# Reading an antibody interface with a TF-B3 domain protein

The target, a TF-B3 domain-containing protein from Saliceae (possibly a single domain of it): MEQVHLFTKKLKPTHISNALSVTTHALEAFPIPEGAHMMNFEAADATDNAWRFCLSTRLTGAYPKPVLLRSSWHRFVEQKGLAPEDRVVFFMERDGANDMIRVVLYYKD

The starting antibody Fv: VH: QVQLVQSGAEVKKPGASVKVSCKGSGYTFKISFMHWVRQAPGQRLEWIGEINPVFGFTKYNQKFKGRVTLTVDISASTAYMELSSLRSEDTAVYYCARFSLMFSNHIWGQGTLVTVSS VL: DVVMTQSPLSLPVTPGEPASISCRSSQSLSLSGLDDNLNWYLQKPGQSPQLLIYGASLRASGVPDRFSGSGSGTDFTLKISRVEAEDVGVYYCMQTLEIPWTFGQGTKVEIK

In silico complex, binder last:
């Protein structure tokens, strides 16, 4: 199995109530066509439950500022009971049978 | 050796119901939505619906709403499609399928012929 | 529902020659800034469909490089640079933008 880190976020209050900002480096893994600025994708959590998210490359000034849109992200936050200072890690897994994006949670004690 | 293996062919009379099974193996069954698609003789493929294996949430093509029910038995790694009030135009090969939005790990079952005849 | 229209519906080819299949959607598959939600499948005689192209232009694992997908918005093309005998069957496009996911009519490719 090959694993490739995409991004890690320590959650802020705005990430709990709104969209999740992500790093622009993470965009290298998402094949968003020229002229598009959103992409739906699926991810599996640590218990192998499937989730759908929408990545948006909203422009802020001259450069995109990527986020996971609130409408898809908020349901995950609510279901997982995420709070400020919790951490989420997204990475890509490739083993041929289960090529996917994995999301793993680290709860603050 | 990822595969989806479906139950055998069925012959039904109009007004009856049919339940097709689809057993997955060689992959982690619950990480992927299960989809159902059919193909009547000489017709295009038609998407029937999808089910989230863990939560059981379904979405159906409105054409089949009220007549189709998708279910999953996770412990058996098996999905089911039940179609009720069968008509002759429901004669088709029915497929289960794993689709992916970002990756190429799509797999289709071998198909199940359902024949509806009086 | 998004209507997918393929042309031609029948495509007799000579082995070694190129082939091209068109798929047109009734609405943009990249509307609202989403990526191109378009897959291509090949159904060989007596088999279930197999994925060739996803995301309009990405070749599935194990698919020969003689297959290529292109296009965006409403107009998409599948090309086979040099048709081989094993390429016969029915080719389908499918949109994954909105439910219900819908397929084109199919293009039957056969050796003439």
């Amino acid at each position: 199995m090959e694993q490739v880190h995409l991004f890690t976020k320590k959650l802020k209050p705005t990430h709990i109530s709104n969209a999740l900002s992500v790093t622009t480096h993470a965009l290298e893994a998402f094949p968003i066509p020229e002229g598009a600025h959103m992409m739906n994708f699926e991810a599996a959590d640590a218990t192998d439950n499937a989730w759908r998210f929408c990545l948006s490359t909203r422009l802020t000034g001259a450069y995109p500022k990527p986020v996971l849109l609130r409408s898809s992200w908020h349901r995950f936050v609510e279901q997982k009971g995420l709070a400020p200072e919790d951490r989420v890690v997204f990475f890509m897994e490739r083993d041929g049978a289960n090529d996917m994006i994995r999301v793993v949670l680290y709860y603050k004690d | 050796q990822v595969q989806l293996v479906q139950s055998g062919a069925e012959v039904k009379k109009p007004g009856a119901s049919v339940k097709v099974s689809c057993k997955g193996s060689g992959y982690t069954f619950k990480i992927s939505f299960m989809h159902w698609v059919r193909q009547a003789p000489g017709q295009r493929l038609e998407w029937i619906g999808e089910i989230n294996p863990v939560f059981g949430f379904t979405k159906y093509n409105q054409k089949f709403k009220g007549r189709v029910t998708l279910t999953v038995d996770i412990s058996a790694s098996t999905a089911y499609m039940e179609l009720s009030s069968l008509r002759s135009e429901d004669t088709a090969v029915y497929y289960c399928a794993r689709f992916s939005l970002m990756f190429s790990n799509h797999i289709w079952g071998q198909g199940t012929l359902v024949t509806v005849s009086s | 529902d998004v209507v997918m229209t393929q042309s031609p519906l029948s495509l007799p080819v000579t082995p070694g020659e190129p082939a091209s299949i068109s798929c047109r959607s009734s609405q943009s598959l990249s509307l609202s800034g989403l990526d191109d939600n378009l897959n291509w499948y090949l159904q060989k005689p007596g088999q279930s469909p197999q994925l060739l192209i996803y995301g309009a232009s990405l070749r599935a694992s194990g698919v020969p490089d003689r297959f290529s997908g292109s296009g965006s918005g409403t107009d998409f093309t599948l090309k086979i640079s040099r048709v081989e005998a094993e390429d016969v069957g029915v080719y389908y496009c499918m949109q994954t933008l909105e439910i219900p996911w819908t397929f084109g009519q199919g293009t039957k490719v056969e050796i003439k």

The site spans the target's strands around Met38 to Glu42 and Asp48 to Arg52, together with loops around Pro33 and Asn98. VH covers most of it, while VL lies near target Pro31, Pro33 and Met38. Binder residues are marked VH or VL, and numbering runs sequentially along each chain. All the structures and binding effects described here are computed rather than measured.

## 1. VH Tyr27Trp and Leu101Arg

VH Tyr27, in CDR-H1, grazes target Ala97 and Asn98, and VH Leu101, in CDR-H3, rests against target Glu42. Does replacing them with tryptophan and arginine damage the interface?

Yes, predicted binding suffers, and the starting design remains the current lead. The mutant has no reliable modelled placement, and this pair alone cannot show which replacement is responsible.

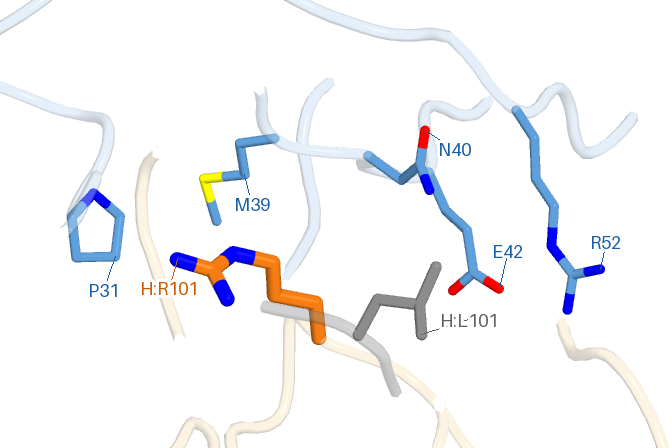
VH Leu101Arg, overlaid on the earlier pose, with the old side chain gray, the new one orange and target Pro31, Met39, Asn40, Glu42 and Arg52 blue. These views use one predicted model apiece and draw its polar contacts as dashes; the text goes by what most predictions agree on, which may be fewer bonds.

## 2. VH Ile31His

VH Ile31, in CDR-H1, nestles among target Ala44, Asp48, Asn98 and Met100. True or false: histidine here would cost some binding?

True, binding is predicted to weaken, so isoleucine stays. No dependable complex emerges, perhaps because a rigid ring fits poorly among these neighbours.

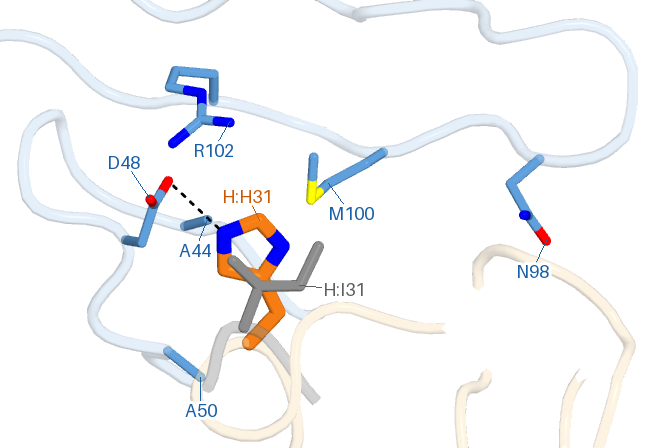
VH Ile31His with target Ala44, Asp48, Asn98 and Met100.

## 3. VL Asp35Gly

VL Asp35, in CDR-L1, lies against target Pro33 and shares a backbone hydrogen bond with target Met38. How does the glycine mutant fare against the current lead?

It is predicted to fare better and becomes the lead. Glycine only brushes target Pro33, Ala36 and Met38, while VH Lys59 comes near the similarly charged target Arg52, so the contacts do not explain the gain. Greater loop freedom or removal of a poorly placed charge may help.

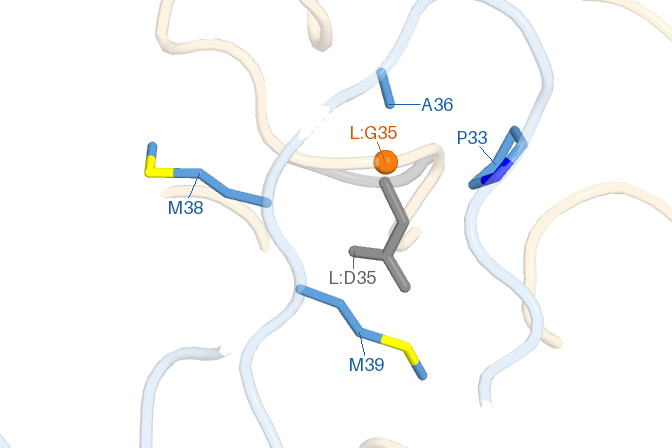
VL Asp35Gly with target Pro33, Ala36, Met38 and Met39.

## 4. VH Phe57Gln

VH Phe57, in CDR-H2, leans on Arg75 in a target helix. Say we put glutamine there: gain, loss or no real change in binding?

No real change is predicted, and the lead keeps phenylalanine. Glutamine makes no lasting target contact, which suggests that the ring's contact contributes little.

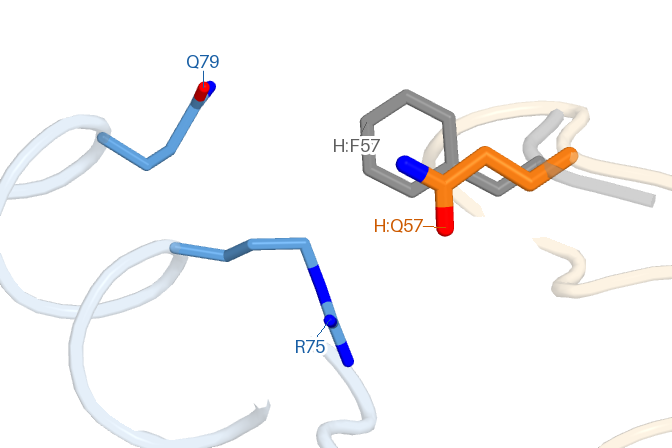
VH Phe57Gln with target Arg75 and Gln79.

## 5. VH Asn105His

VH Asn105, in CDR-H3, sits against target Asp99 and hydrogen-bonds to its backbone. If histidine went in, would the complex be more or less stable?

Much less stable, by prediction, so asparagine stays. The mutant cannot be placed with confidence. Histidine can also form hydrogen bonds, but its larger ring probably cannot meet this backbone at the same distance and angle.

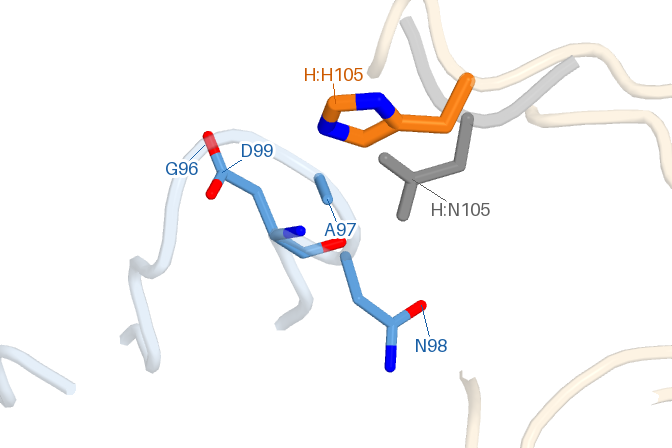
VH Asn105His with target Gly96, Ala97, Asn98 and Asp99.

## 6. VH Val54Ser

VH Val54, in CDR-H2, touches target Asn49. What impact does serine have on binding strength?

Predicted strength increases greatly, and this mutant becomes the lead. Serine keeps that contact and hydrogen-bonds to the backbone of target Asp48 and Ala50. VH Lys30 gains a hydrogen bond to target Asn49, although VL Leu34 loses contact with target Met39. The small hydroxyl likely satisfies exposed polar groups on the strand, which valine cannot do.

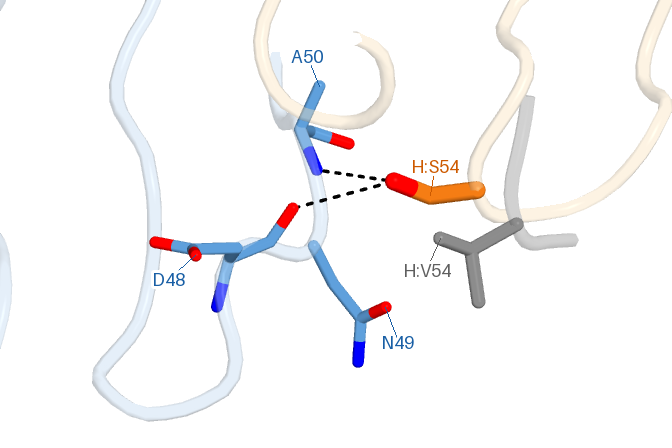
VH Val54Ser with target Asp48, Asn49 and Ala50.

## 7. VH Asn52Val and Met102Val

VH Asn52, in CDR-H2, hydrogen-bonds to the backbone of target Ala50. VH Met102, in CDR-H3, lies among target Phe30, Pro31, Met39, Phe41 and Ile101. Does valine at both positions harm the interface?

Yes, computed binding suffers badly, and neither replacement is kept. No trustworthy pose results. Valine lacks both asparagine's polar group and methionine's reach, so either replacement, or both, could account for the loss.

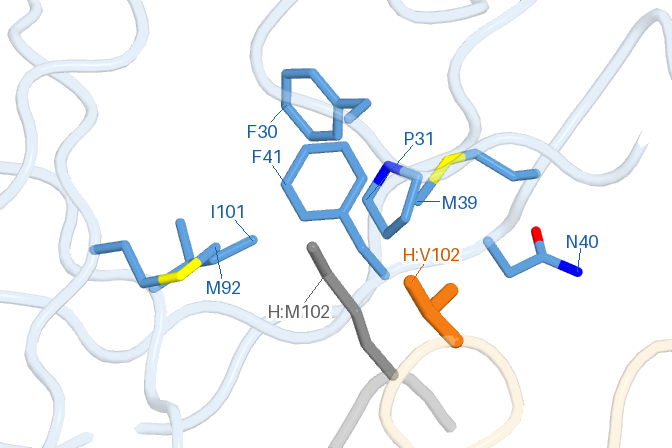
VH Met102Val with target Phe30, Pro31, Met39, Phe41 and Ile101.

## 8. VH Thr28Arg and Glu50Arg

VH Thr28, in CDR-H1, touches target Asp48 and hydrogen-bonds to target Asn98 through both backbone and side chain. VH Glu50, in CDR-H2, forms a salt bridge with target Arg52. True or false: arginine at both positions would cost binding?

True, the predicted loss is large, and the lead is unchanged. The mutant's placement is uncertain. Turning a salt bridge into a meeting of positive charges is a plausible cause, though added bulk at VH position 28 may also matter.

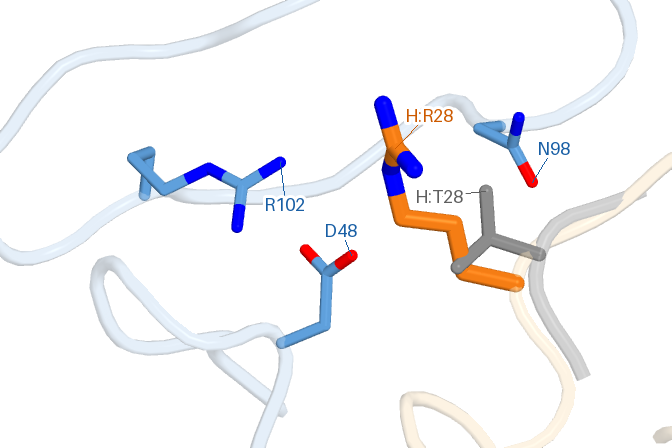
VH Thr28Arg, overlaid on the earlier pose, with target Asp48, Asn98 and Arg102.

## 9. VH Phe103Met

VH Phe103, in CDR-H3, presses against target Met92, Arg94, Asp99, Met100 and Ile101. How does the methionine mutant compare with the current lead?

It fares far worse in prediction and is set aside. Methionine retains only the contact with target Asp99, and VH Asn105 stops packing against that residue. Hydrophobicity alone seems insufficient where a broad, flat ring can cover more surface.

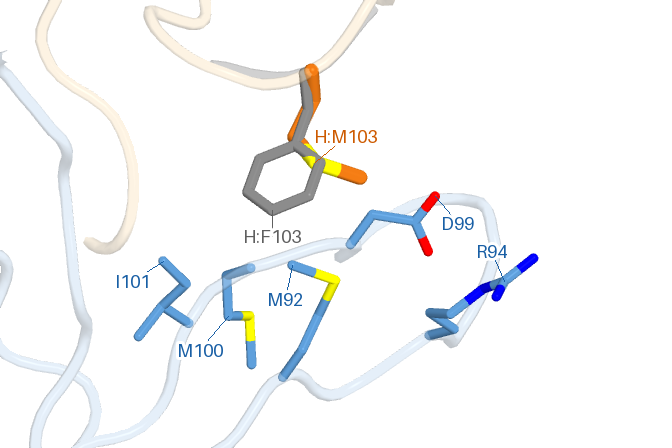
VH Phe103Met with target Met92, Arg94, Asp99, Met100 and Ile101.

## 10. VH Glu50Gln

VH Glu50 pairs its negative charge with target Arg52. Say we swap in glutamine: does binding gain, lose or hold?

A large loss is predicted, so glutamate stays. The mutant finds no convincing pose. Because glutamine has nearly the same shape but is neutral, the charge itself is probably what matters.

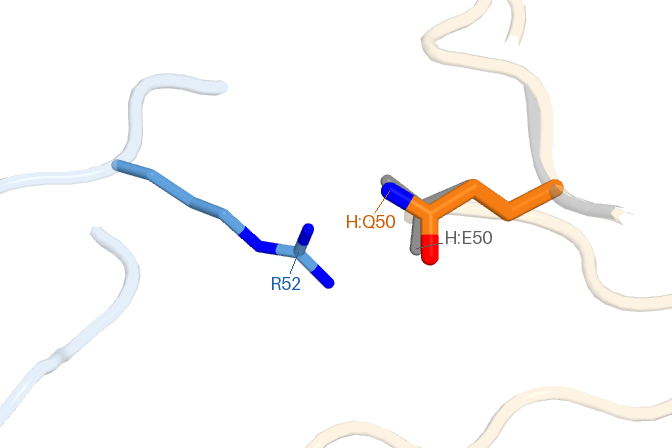
VH Glu50Gln, overlaid on the earlier pose, with target Arg52.

## 11. VH Asn52Met

VH Asn52 offers its amide to the backbone of target Ala50. With methionine in its place, would the complex be more or less stable?

The modelled complex is far less stable, and the lead keeps asparagine. Methionine reaches target Trp51 but gives up the hydrogen bond. VH Lys30 also loses its bond to target Asn49, and VH Ser54 its bond to the target Ala50 backbone. Asparagine thus appears to support a wider polar network.

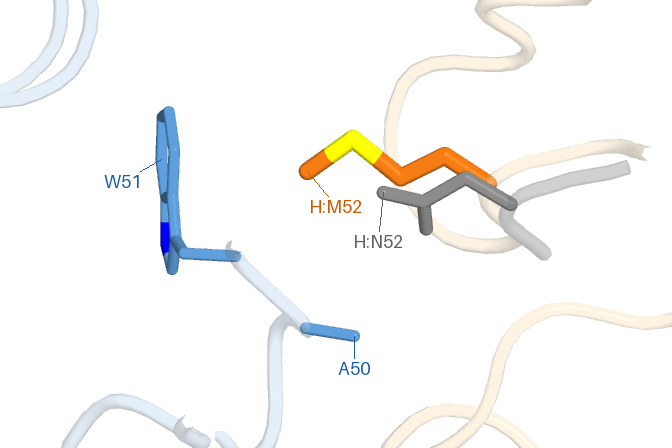
VH Asn52Met with target Ala50 and Trp51.

## 12. VL Asp36Leu

VL Asp36, in CDR-L1, makes only glancing contact with target Pro33. What does leucine do to binding strength?

Computed strength increases, and the replacement joins the lead. Leucine settles against target Pro33 and Met39, nonpolar partners that likely suit it better than they suit a carboxylate. VL Leu34 also regains contact with target Met39, and the backbone of VH Leu101 gains a hydrogen bond to target Glu42.

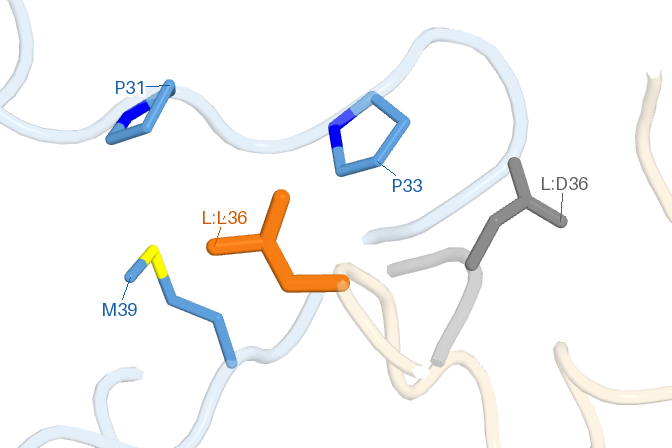
VL Asp36Leu, with the earlier binder overlaid on the new pose, beside target Pro31, Pro33 and Met39.

## 13. VH Ile31Ser and Phe57Gln

VH Ile31 still contacts target Ala44, Asp48, Asn98 and Met100, while VH Phe57 now has no consistent target partner. Do serine and glutamine, respectively, damage the interface?

No, predicted binding benefits, and both enter the lead. Serine trades the packing for a hydrogen bond to the backbone of target Asp48, and glutamine skims target Arg75. The backbone of VH Gly26 gains a bond to target Asn98. Serine may succeed where histidine did not by being small as well as polar. However, it is never tested alone, and VH Phe57Gln was neutral in a different lead, so the credit belongs to the pair.

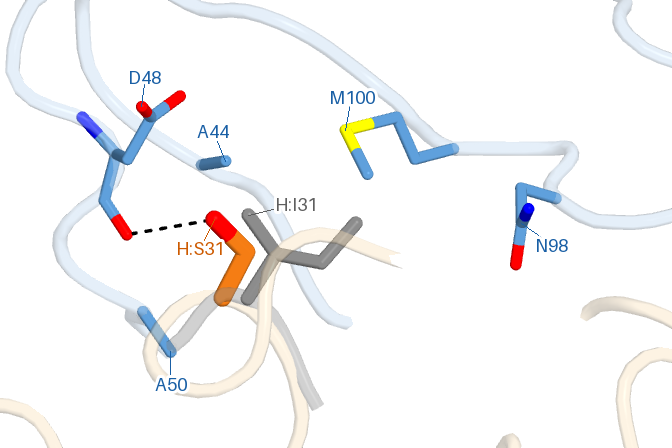
VH Ile31Ser with target Ala44, Asp48, Ala50, Asn98 and Met100.

## 14. VH Met102Gly

VH Met102 reaches into the hydrophobic patch of target Phe30, Met39, Phe41 and Ile101. True or false: glycine would give up some binding?

True, predicted binding falls sharply, so methionine stays. Glycine scarcely reaches target Pro31 and Met39. VH Arg98 loses its hydrogen bond to the backbone of target Ala97, and VH Asn105 its contact with target Asn98. Removing the side chain probably leaves the patch unfilled and loosens CDR-H3.

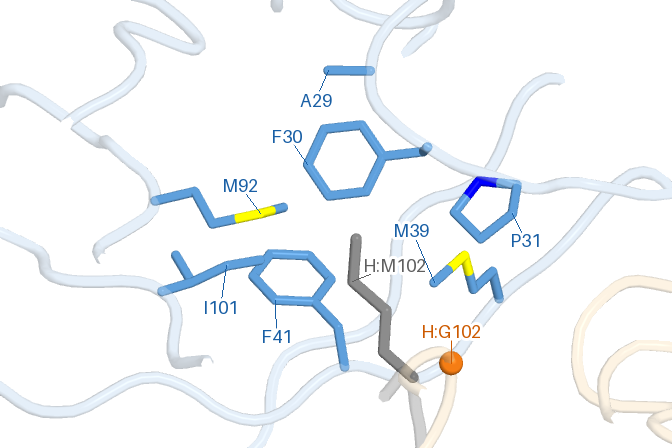
VH Met102Gly with target Phe30, Pro31, Met39, Phe41 and Ile101.

## 15. VH Phe99Leu

VH Phe99, in CDR-H3, lightly touches target Glu42. How does the leucine mutant fare beside the current lead?

About equally, by prediction, and the lead is unchanged. Leucine makes the same faint contact, suggesting that the interface depends little on a ring here.

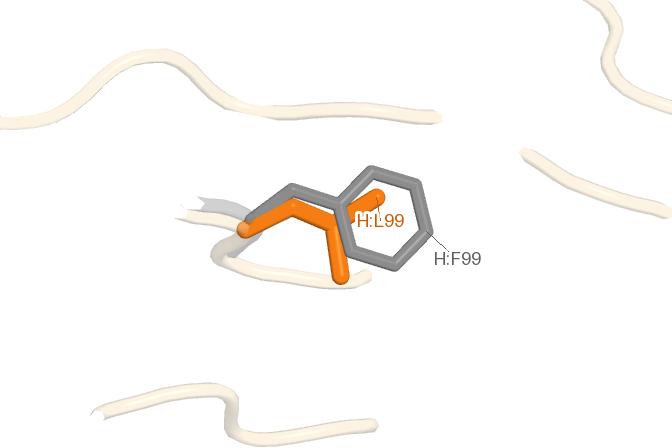
VH Phe99Leu, with no target residue near enough to be drawn.

## 16. VH Leu101Arg

VH Leu101 now lies against target Asn40, Glu42 and Arg52, with its backbone hydrogen-bonded to that glutamate. If arginine went in alone, would the complex be more or less stable?

It is expected to be much less stable, so leucine stays. The binder shifts, and arginine merely grazes target Asn40. VH Ser31, VH Arg98 and VL Gly33 lose their hydrogen bonds to the backbone of target Asp48, Ala97 and His37, respectively. Arginine's length and repulsion from target Arg52 may outweigh any attraction to target Glu42.

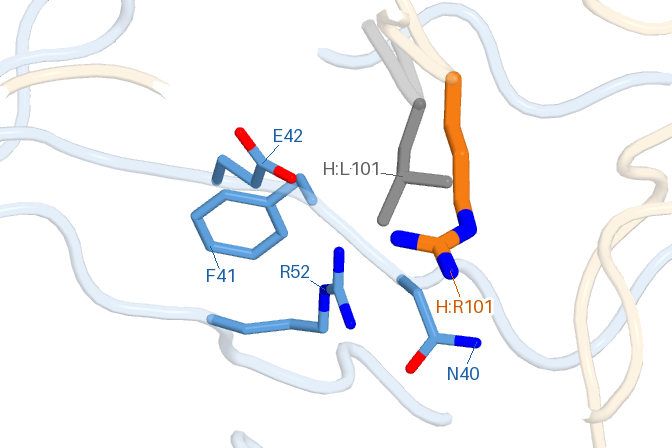
VH Leu101Arg with target Asn40, Phe41, Glu42 and Arg52.

## 17. VH Phe33Leu

VH Phe33, in CDR-H1, covers target Glu42, Ala50 and Arg52. Say we introduce leucine: gain, loss or no real change?

A large loss of binding is predicted, and phenylalanine is kept. Leucine only skims target Ala50 and Arg52, and a new contact between VH Met102 and target Pro31 does not compensate. The ring's breadth is probably needed to span these strand residues.

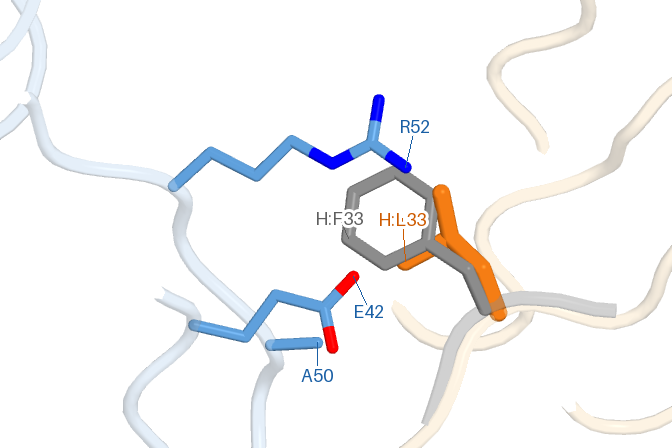
VH Phe33Leu with target Glu42, Ala50 and Arg52.

## What the target wants from a binder

The best design overall carries VH Ile31Ser, Val54Ser and Phe57Gln with VL Asp35Gly and Asp36Leu. It is predicted to bind far better than the start, and its interface is modelled with confidence.

Its sequence: VH: QVQLVQSGAEVKKPGASVKVSCKGSGYTFKSSFMHWVRQAPGQRLEWIGEINPSFGQTKYNQKFKGRVTLTVDISASTAYMELSSLRSEDTAVYYCARFSLMFSNHIWGQGTLVTVSS VL: DVVMTQSPLSLPVTPGEPASISCRSSQSLSLSGLGLNLNWYLQKPGQSPQLLIYGASLRASGVPDRFSGSGSGTDFTLKISRVEAEDVGVYYCMQTLEIPWTFGQGTKVEIK

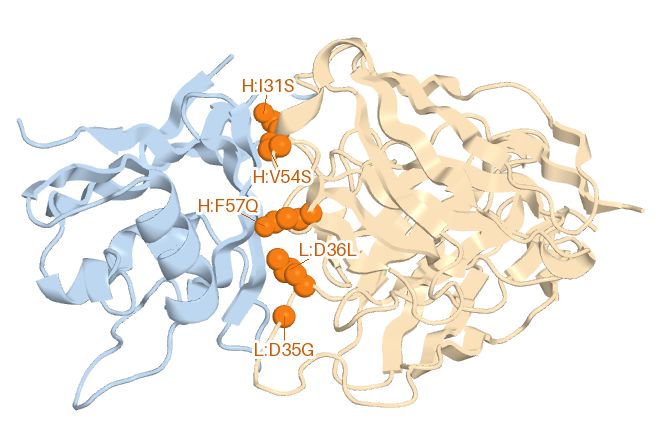
The whole final complex, with the target pale blue, the binder pale orange and side chains that differ from the start as orange spheres.

The predictions favor substantial hydrophobic side chains in CDR-H3: VH Leu101 across target Asn40, Glu42 and Arg52, VH Met102 in the patch around target Phe41, and the ring of VH Phe103 against target Met92 and Ile101. Beside them, they favor the compact amide of VH Asn105 at the backbone of target Asp99.

Along target Asp48 to Ala50, they favor small hydrogen-bonding residues: VH Asn52, VH Ser54 and, less certainly, VH Ser31. Target Arg52 is best met by the negative charge of VH Glu50 and the ring of VH Phe33. In VL, glycine at 35 and leucine at 36 are preferred to aspartates, in a loop whose backbone pairs with target His37 and Met38. VH positions 57 and 99 tolerate the replacements tried.

The predictions argue against histidine at VH 31 or 105, a nonpolar residue at VH 52, arginine at VH 101 and loss of the negative charge at VH 50. They also disfavor giving up the rings at VH 33 and 103 or the long side chain at VH 102.